Biochemist: The target is an Rhs family protein from Pectobacterium versatile.

Target sequence: MMFRYDDLDRLTERHIGHEAGVQVRRWEYDGVRESPSKVVYEDGSETRFGYDVEGNLTAVTDALGQRYQFRYGAFDNLLEATDPLGRRCAITITRKQSSPGDEQSGT

Starting binder: SKEEKEEYFRNALSLFVQLFGREKGLDPEISEEELSKYAKIDPNASNNEIVLQAFAIAKEYLAEL

In silico complex, binder last:
């Protein structure tokens, strides 16, 4: 098994091969971001990642084009996730009884 | 801290279990015991890594239901 890295020491490739040929997984990055913007799997399928200005992961788009979104609070606390149909789930925190129970029906 | 990272993971995992359960027409609740099976978090993991790990685990958990 072999790994490749770019000039910023970020993982870009994983090579696994012995008898059936080489299997390669790739990671792509935007600018100098330490977290990847895309993973290309061994079968050629992709998962894409989006981030906000704070560097928090705000979106995952799977190989089927299904997009999930995440919202964060002022201290990078994960607050909410949205499925590909726009349906929202909010975190229920046992230690903090505040719920974003005021549902905004966004269009 | 390790305790803060574990709490972050537990919250993310619970959220994603609800999200994927709704996709399947379920109203799942993951127990504390099931949470601790998955709550083995690298204390050096970034929050993004924790969220992605919770996302993947929840998707797999619901696929087996």
């Amino acid at each position: 098994m072999m790994f490749r890295y770019d000039d910023l020491d970020r993982l870009t490739e994983r090579h696994i091969g012995h008898e059936a040929g080489v299997q390669v997984r790739r990671w792509e990055y935007d600018g100098v971001r330490e977290s990847p913007s895309k993973v290309v799997y061994e079968d050629g399928s992709e998962t894409r990642f989006g981030y906000d200005v704070e560097g928090n992961l705000t979106a995952v788009t799977d190989a089927l084009g299904q997009r999930y979104q995440f919202r964060y609070g002022a201290f990078d606390n994960l607050l909410e996730a949205t499925d590909p149909l726009g349906r929202r789930c909010a975190i229920t925190i046992t230690r903090k009884q505040s719920s974003p129970g005021d549902e905004q029906s966004g269009t | 801290s390790k305790e803060e990272k574990e709490e972050y993971f537990r919250n993310a995992l619970s959220l994603f279990v609800q999200l994927f359960g709704r996709e399947k027409g379920l109203d799942p609740e993951i127990s504390e015991e099931e949470l601790s099976k998955y709550a083995k978090i690298d204390p050096n993991a970034s929050n993004n890594e924790i969220v992605l790990q919770a996302f993947a685990i929840a998707k797999e958990y619901l696929a087996e239901l």

Structural biologist: Every structure and every effect on binding here comes from computation, not experiment.

Biochemist: What do Glu7 to Gln, Leu15 to Arg and Leu19 to Gln in the binder do to the strength of the complex?

Structural biologist: They greatly weaken it in the prediction, leaving no reliable binding pose. Glu7 has no lasting contact, but Leu15 packs against the target's Leu78, Ala81, Ile91 and their neighbours, and Leu19 against a patch including Tyr68 and Cys89. Polar replacements probably suit this largely nonpolar surface badly.

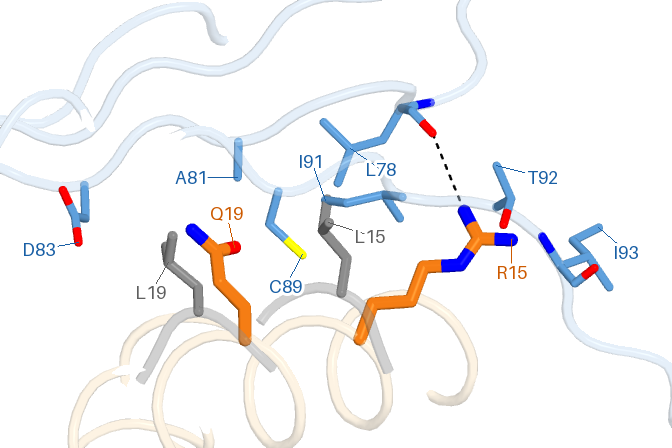
Leu15 to Arg and Leu19 to Gln near the target's Leu78, Ala81 and Cys89, with old side chains gray, new ones orange and target residues blue. Dashes in these pictures mark polar contacts in a single prediction; only those that persist from model to model count as bonds in the text.

Biochemist: Assess whether Ala12 to Ser damages binding.

Structural biologist: It does; predicted binding suffers. Either residue only grazes the target's Leu78. The binder's Tyr8 and Arg22 gain packing, but its Val51 loses the target's Phe70, so the hydroxyl may shift how the helices sit.

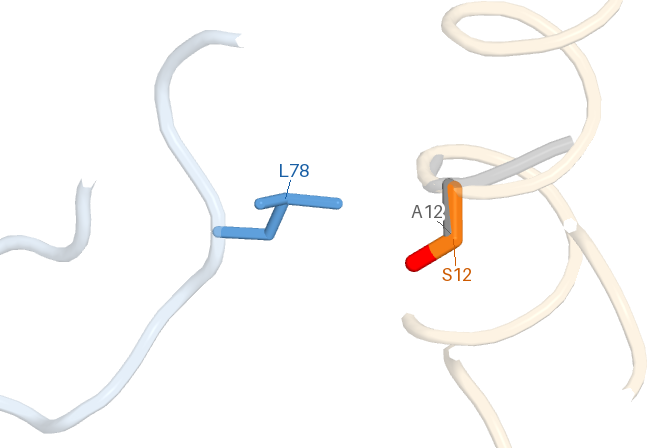
Ala12 to Ser beside the target's Leu78.

Biochemist: Suppose Asn11 to Asp, Ala12 to Leu and Val51 to Ala were present. Would this be a poorer binder?

Structural biologist: Yes, a much poorer one by prediction, with no dependable placement. In the parent, the best design so far, Asn11 brushes the target's Ile91 and Val51 rests on its Phe70. Crowding at 12 or lost packing at 51 could be responsible.

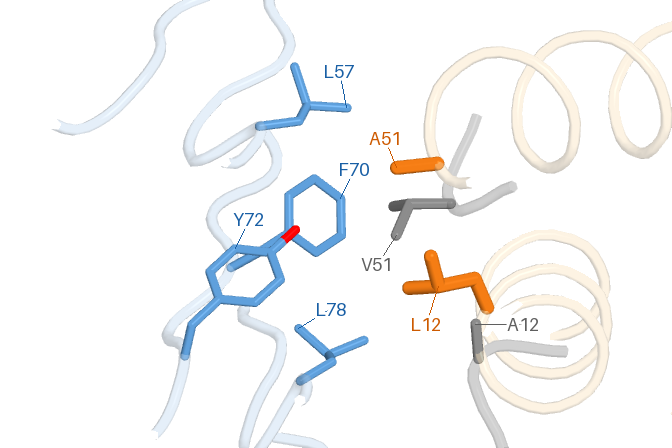
Val51 to Ala and Ala12 to Leu near the target's Phe70 and Leu78.

Biochemist: Would Leu15 to Phe alone be a gain or a loss?

Structural biologist: A large predicted loss, and the pose becomes uncertain. Leucine nestles among the target's Leu78, Ala81, Cys89 and Ile91. Phenylalanine is also hydrophobic, so I infer that shape matters here and the broad, rigid ring fits poorly.

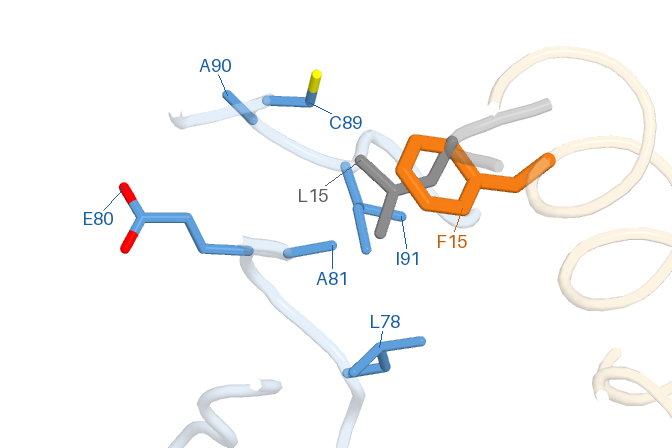
Leu15 to Phe among the target's Leu78, Ala81, Cys89 and Ile91.

Biochemist: Do Glu7 to Asp, Tyr8 to Phe and Val51 to Ile improve recognition of the target?

Structural biologist: No; predicted recognition is essentially unaffected, and the parent stays. Asp7 just reaches the target's Lys96. Phe8 gives up tyrosine's hydrogen bond to the target's Asp76 backbone but packs against its Leu78, while Ile51 keeps Phe70 and adds Leu78. The extra packing may offset the lost bond.

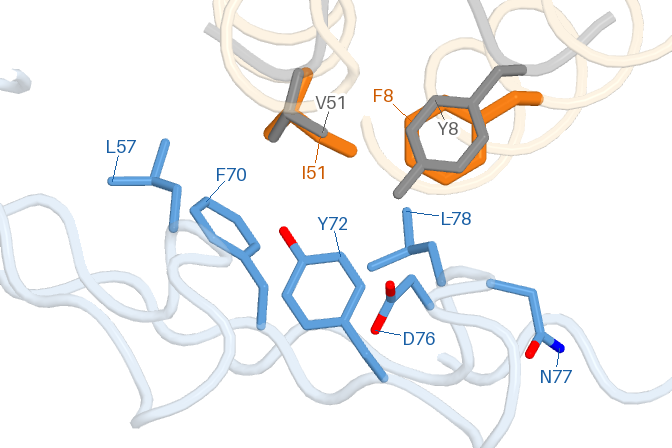
Val51 to Ile and Tyr8 to Phe near the target's Phe70, Asp76 and Leu78.

Biochemist: What does Glu60 to Ala do to the strength of the complex?

Structural biologist: It strengthens the modelled complex, and this design becomes the parent. Neither residue makes lasting contact with the target, so contacts don't explain it. Alanine might stabilize the binder's third helix.

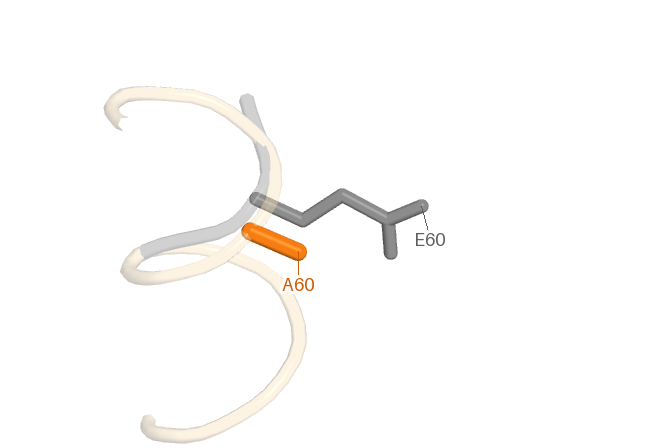
Glu60 to Ala, with no target residue close enough to draw.

Biochemist: Assess whether Tyr8 to Trp damages binding.

Structural biologist: It does; computed binding suffers badly. Tryptophan packs against the target's Tyr72, Asp76 and Asn77 but loses the hydrogen bond to the Asp76 backbone. Phenylalanine lacks that bond too and is tolerated alongside other substitutions, so the larger ring may be the trouble.

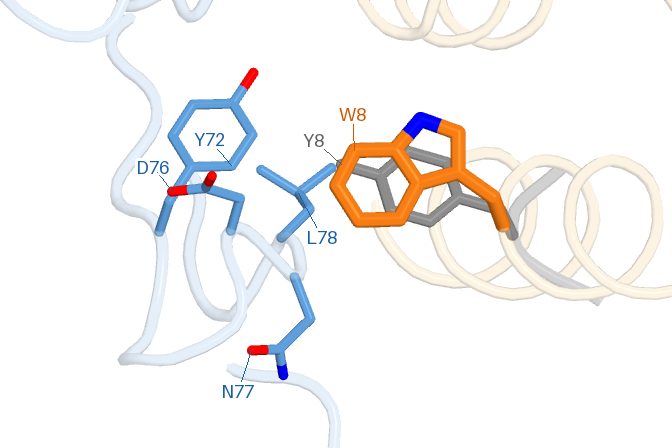
Tyr8 to Trp beside the target's Tyr72, Asp76 and Asn77.

Biochemist: Suppose Glu23 to Met were present. Would this be a poorer binder?

Structural biologist: No, it is predicted to be about as good, and the parent is unchanged. Glutamate hydrogen-bonds to the target's Tyr68 and lies against it. Methionine gives up the bond but packs on Tyr68, Asp83 and Pro84, apparently an even trade.

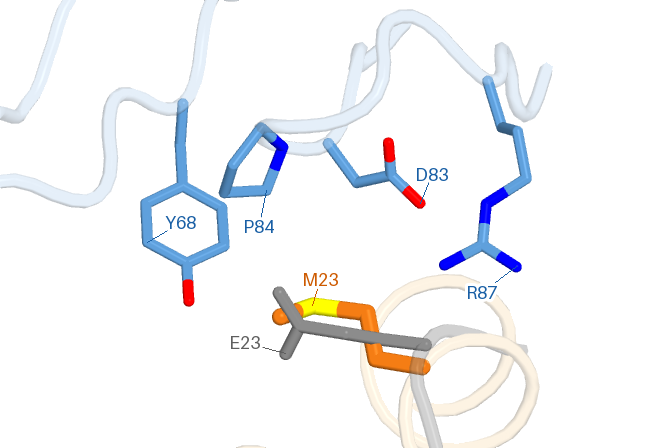
Glu23 to Met near the target's Tyr68, Asp83 and Pro84.

Biochemist: Would Ala12 to Lys, Leu15 to Ile and Phe55 to Val be a gain or a loss?

Structural biologist: A heavy predicted loss, with no convincing pose. The parent's Phe55 spans the target's Val60, Tyr68 and Phe70, which valine is probably too short to do. A charge beside the target's Leu78 and altered branching at 15 could also contribute.

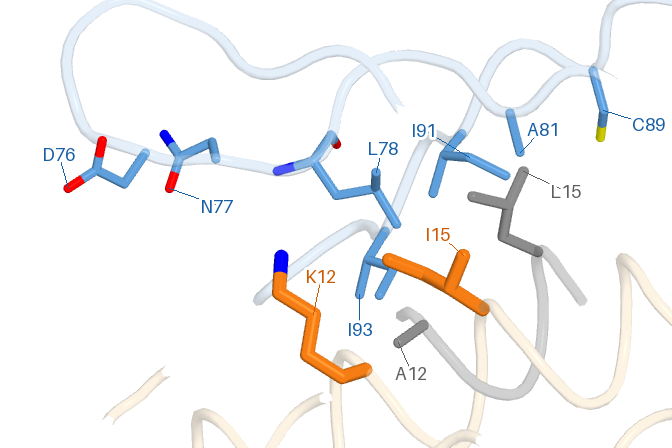
Leu15 to Ile and Ala12 to Lys near the target's Leu78, Ala81 and Ile91.

Biochemist: Do Tyr8 to Phe, Ala12 to Thr and Lys59 to Ser improve recognition?

Structural biologist: No, predicted recognition worsens sharply, and no clear binding mode remains. Serine cannot reproduce Lys59's salt bridge to the target's Asp62, and threonine adds bulk and polarity by its Leu78. Both are likelier culprits than Phe8, which is tolerated in another combination.

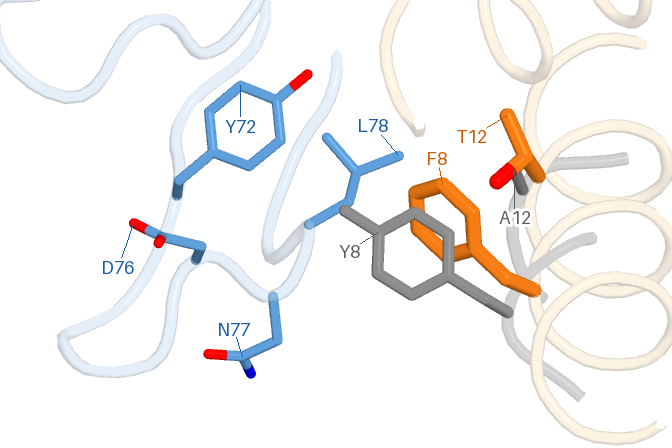
Tyr8 to Phe and Ala12 to Thr near the target's Asp76 and Leu78.

Biochemist: What do Phe20 to Lys, Arg22 to Leu and Lys59 to Leu do to the complex?

Structural biologist: They weaken it greatly in the model, which cannot place the binder reliably. The parent's Phe20 packs against the target's Tyr68, Arg22 hydrogen-bonds to the target's Arg88 backbone, and Lys59 pairs with its Asp62. Each replacement changes the chemistry behind a contact, so I can't single one out.

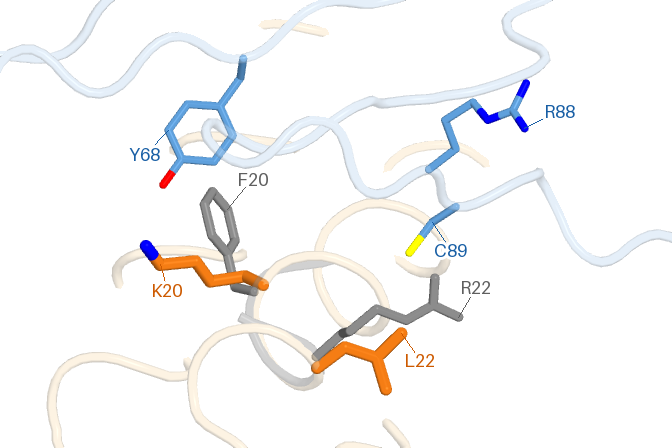
Arg22 to Leu and Phe20 to Lys, overlaid on the parent's pose near the target's Tyr68, Arg88 and Cys89.

Biochemist: Assess whether Gln18 to Phe, Asn48 to Tyr and Phe55 to Ile damage binding.

Structural biologist: They do; predicted binding suffers severely, and the pose is doubtful. Asn48 hydrogen-bonds to the backbone of the target's Gly55 and Leu57, a fit that bulky tyrosine is unlikely to match. The design also removes the ring at 55 and enlarges Gln18, which lies against the target's Cys89.

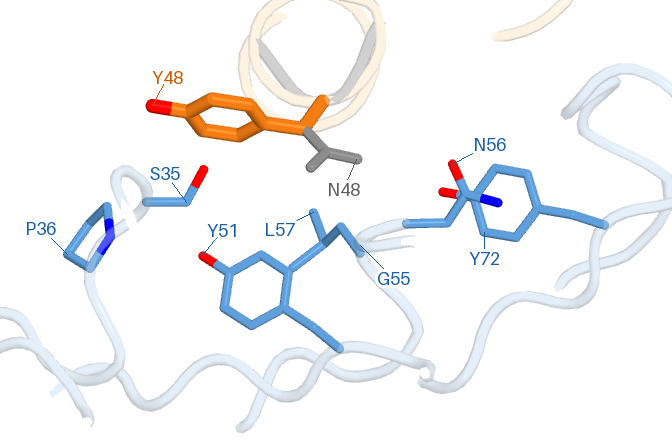
Asn48 to Tyr, overlaid on the parent's pose near the target's Gly55, Asn56 and Leu57.

Biochemist: Suppose Ala12 to Ser, Val51 to Phe and Leu52 to Lys were present. Would this be a poorer binder?

Structural biologist: Yes, far poorer by prediction, without a trustworthy pose. Ser12 is already unfavorable alone. Lysine puts a charge where Leu52 meets the target's Phe49 and Leu57, and a ring at 51 may crowd the target's Phe70.

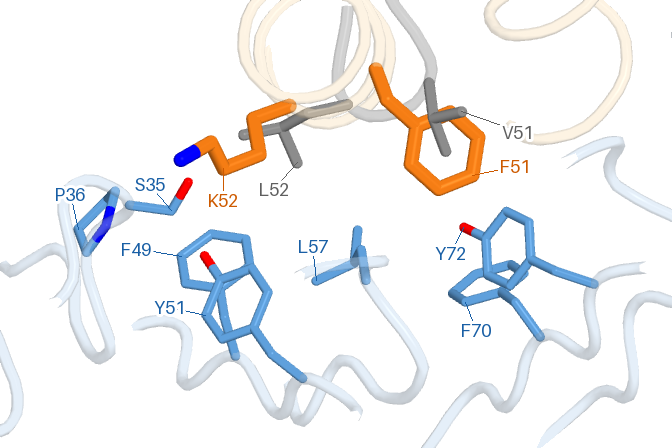
Val51 to Phe and Leu52 to Lys near the target's Phe49, Leu57 and Phe70.

Biochemist: Would Glu23 to Met, Leu26 to Ile and Asn47 to Lys be a gain or a loss?

Structural biologist: A predicted gain, making this the new parent. Asn47 only skims the target's Asp76, whereas lysine packs against it and hydrogen-bonds to the target's Phe75 backbone. The binder's Tyr8 adds a bond to the Leu78 backbone. Met23 again covers the target's Tyr68, Asp83 and Pro84, while position 26 stays off the interface. Since Met23 alone is neutral, Lys47 is a plausible contributor, though it is never isolated.

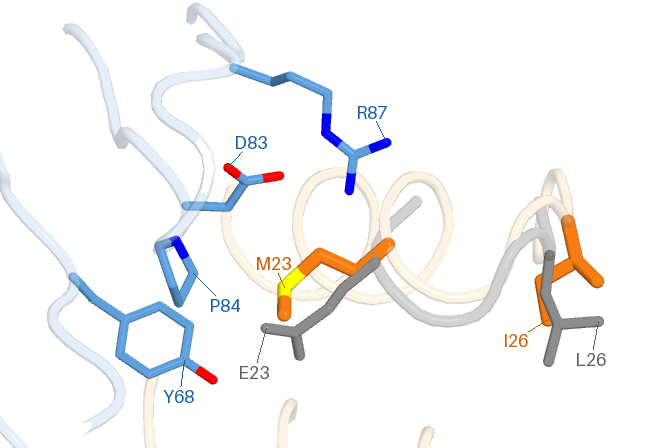
Glu23 to Met and Leu26 to Ile, with the target's Tyr68, Asp83 and Pro84.

Biochemist: Do Ala12 to Val, Leu15 to Phe and Lys47 to Gln improve recognition?

Structural biologist: No, modelled recognition is much worse. Val12 packs against the target's Leu78, but Phe15 loses leucine's contacts with Glu80 and Ala90, and Gln47 hardly reaches Phe75 or Asp76. The binder's Tyr8, Phe16 and Leu19 also lose contacts, suggesting that added bulk displaces the first helix.

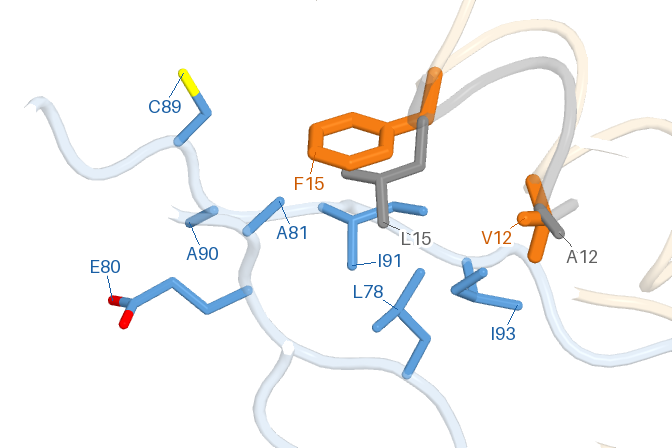
Leu15 to Phe and Ala12 to Val near the target's Leu78, Glu80 and Ala90.

Biochemist: What do Tyr8 to Phe, Leu15 to Asn and Asn48 to Asp do to the complex?

Structural biologist: They are predicted to weaken it greatly, and the binder's position is unresolved. Phe8 cannot hydrogen-bond to the target's backbone, and Asn15 brings a polar group to the patch around the target's Leu78. Asp48 keeps asparagine's size but cannot donate hydrogen bonds from its side chain, which may matter at the target's Gly55 loop.

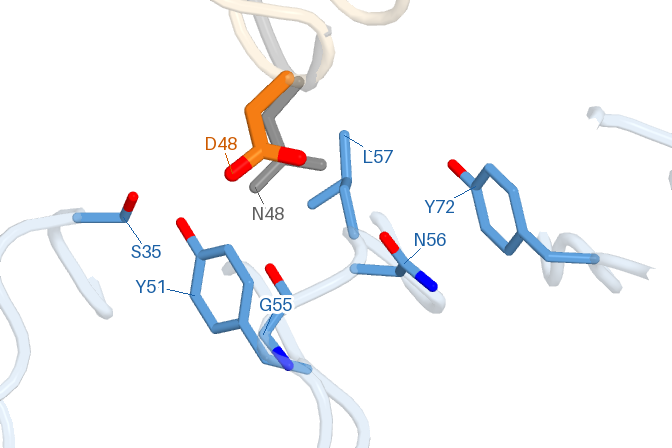
Asn48 to Asp, overlaid on the parent's pose near the target's Gly55, Asn56 and Leu57.

Biochemist: Assess whether Phe16 to Ala, Asn48 to Lys and Phe55 to Tyr damage binding.

Structural biologist: They do; computed binding drops steeply, with no credible pose. Alanine removes the ring that lies on the target's Phe70, Leu78 and Ala81. Lysine may be too long for Asn48's backbone bonds, and Tyr55 adds a hydroxyl to a nonpolar contact. Any of these could be at fault.

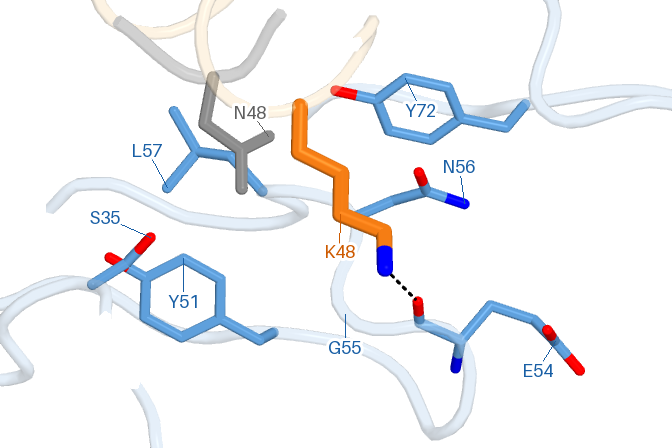
Asn48 to Lys near the target's Gly55, Asn56 and Leu57.

Biochemist: Suppose Asp27 to Ser, Glu32 to Asn and Leu62 to Ile were present. Would this be a poorer binder?

Structural biologist: No, a better one by prediction, and it is carried forward. None of these binder positions holds a contact with the target before or after, so the interface offers no explanation. Reduced negative charge or a subtle change in the fold might help.

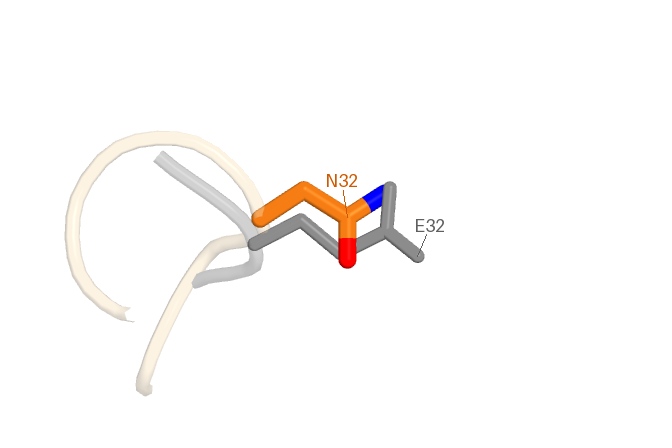
Glu32 to Asn, with no target residue close enough to draw.

Biochemist: Which design is best overall?

Structural biologist: That one, which combines Glu23 to Met, Leu26 to Ile, Asp27 to Ser, Glu32 to Asn, Asn47 to Lys, Glu60 to Ala and Leu62 to Ile. Its interface is confidently modelled, and it is predicted to bind far better than the start.

Final binder: SKEEKEEYFRNALSLFVQLFGRMKGISPEISNEELSKYAKIDPNASKNEIVLQAFAIAKAYIAEL

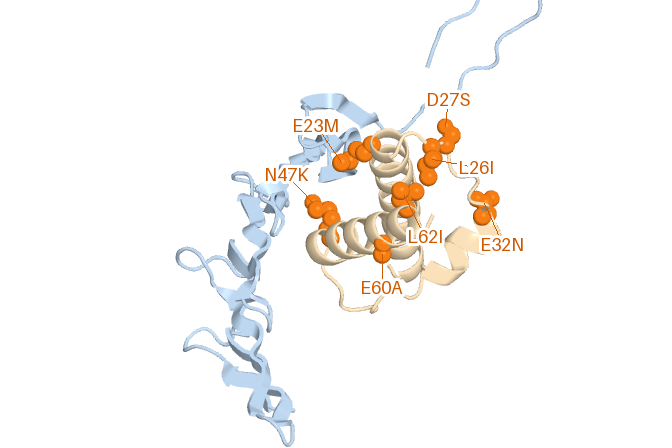
The whole final complex, with the target pale blue, the binder pale orange and side chains that differ from the start as orange spheres.

Biochemist: So what does this target want from a binder?

Structural biologist: The predictions favor closely fitted nonpolar side chains across its strands. On the binder's first helix, Leu15 and Leu19 cover the patch around the target's Ala81 and Cys89, with Phe16 and Phe20 against its Phe70 and Tyr68. On the third, Val51, Leu52 and Phe55 meet the target's Phe70, Phe49, Leu57 and Val60.

Around that core they favor polar partners: Tyr8, Arg22 and Asn48 bonding to the target's backbone, Lys59 pairing with its Asp62, and Lys47 lying against its Asp76. Position 23 accepts glutamate or methionine, and shedding acidic residues away from the interface accompanies predicted gains.

They disfavor tryptophan at 8, phenylalanine at 15 and even serine in place of Ala12. Polar residues in the core and replacements of Asn48, Phe55 or Lys59 also look best avoided, though that evidence comes only from combined substitutions.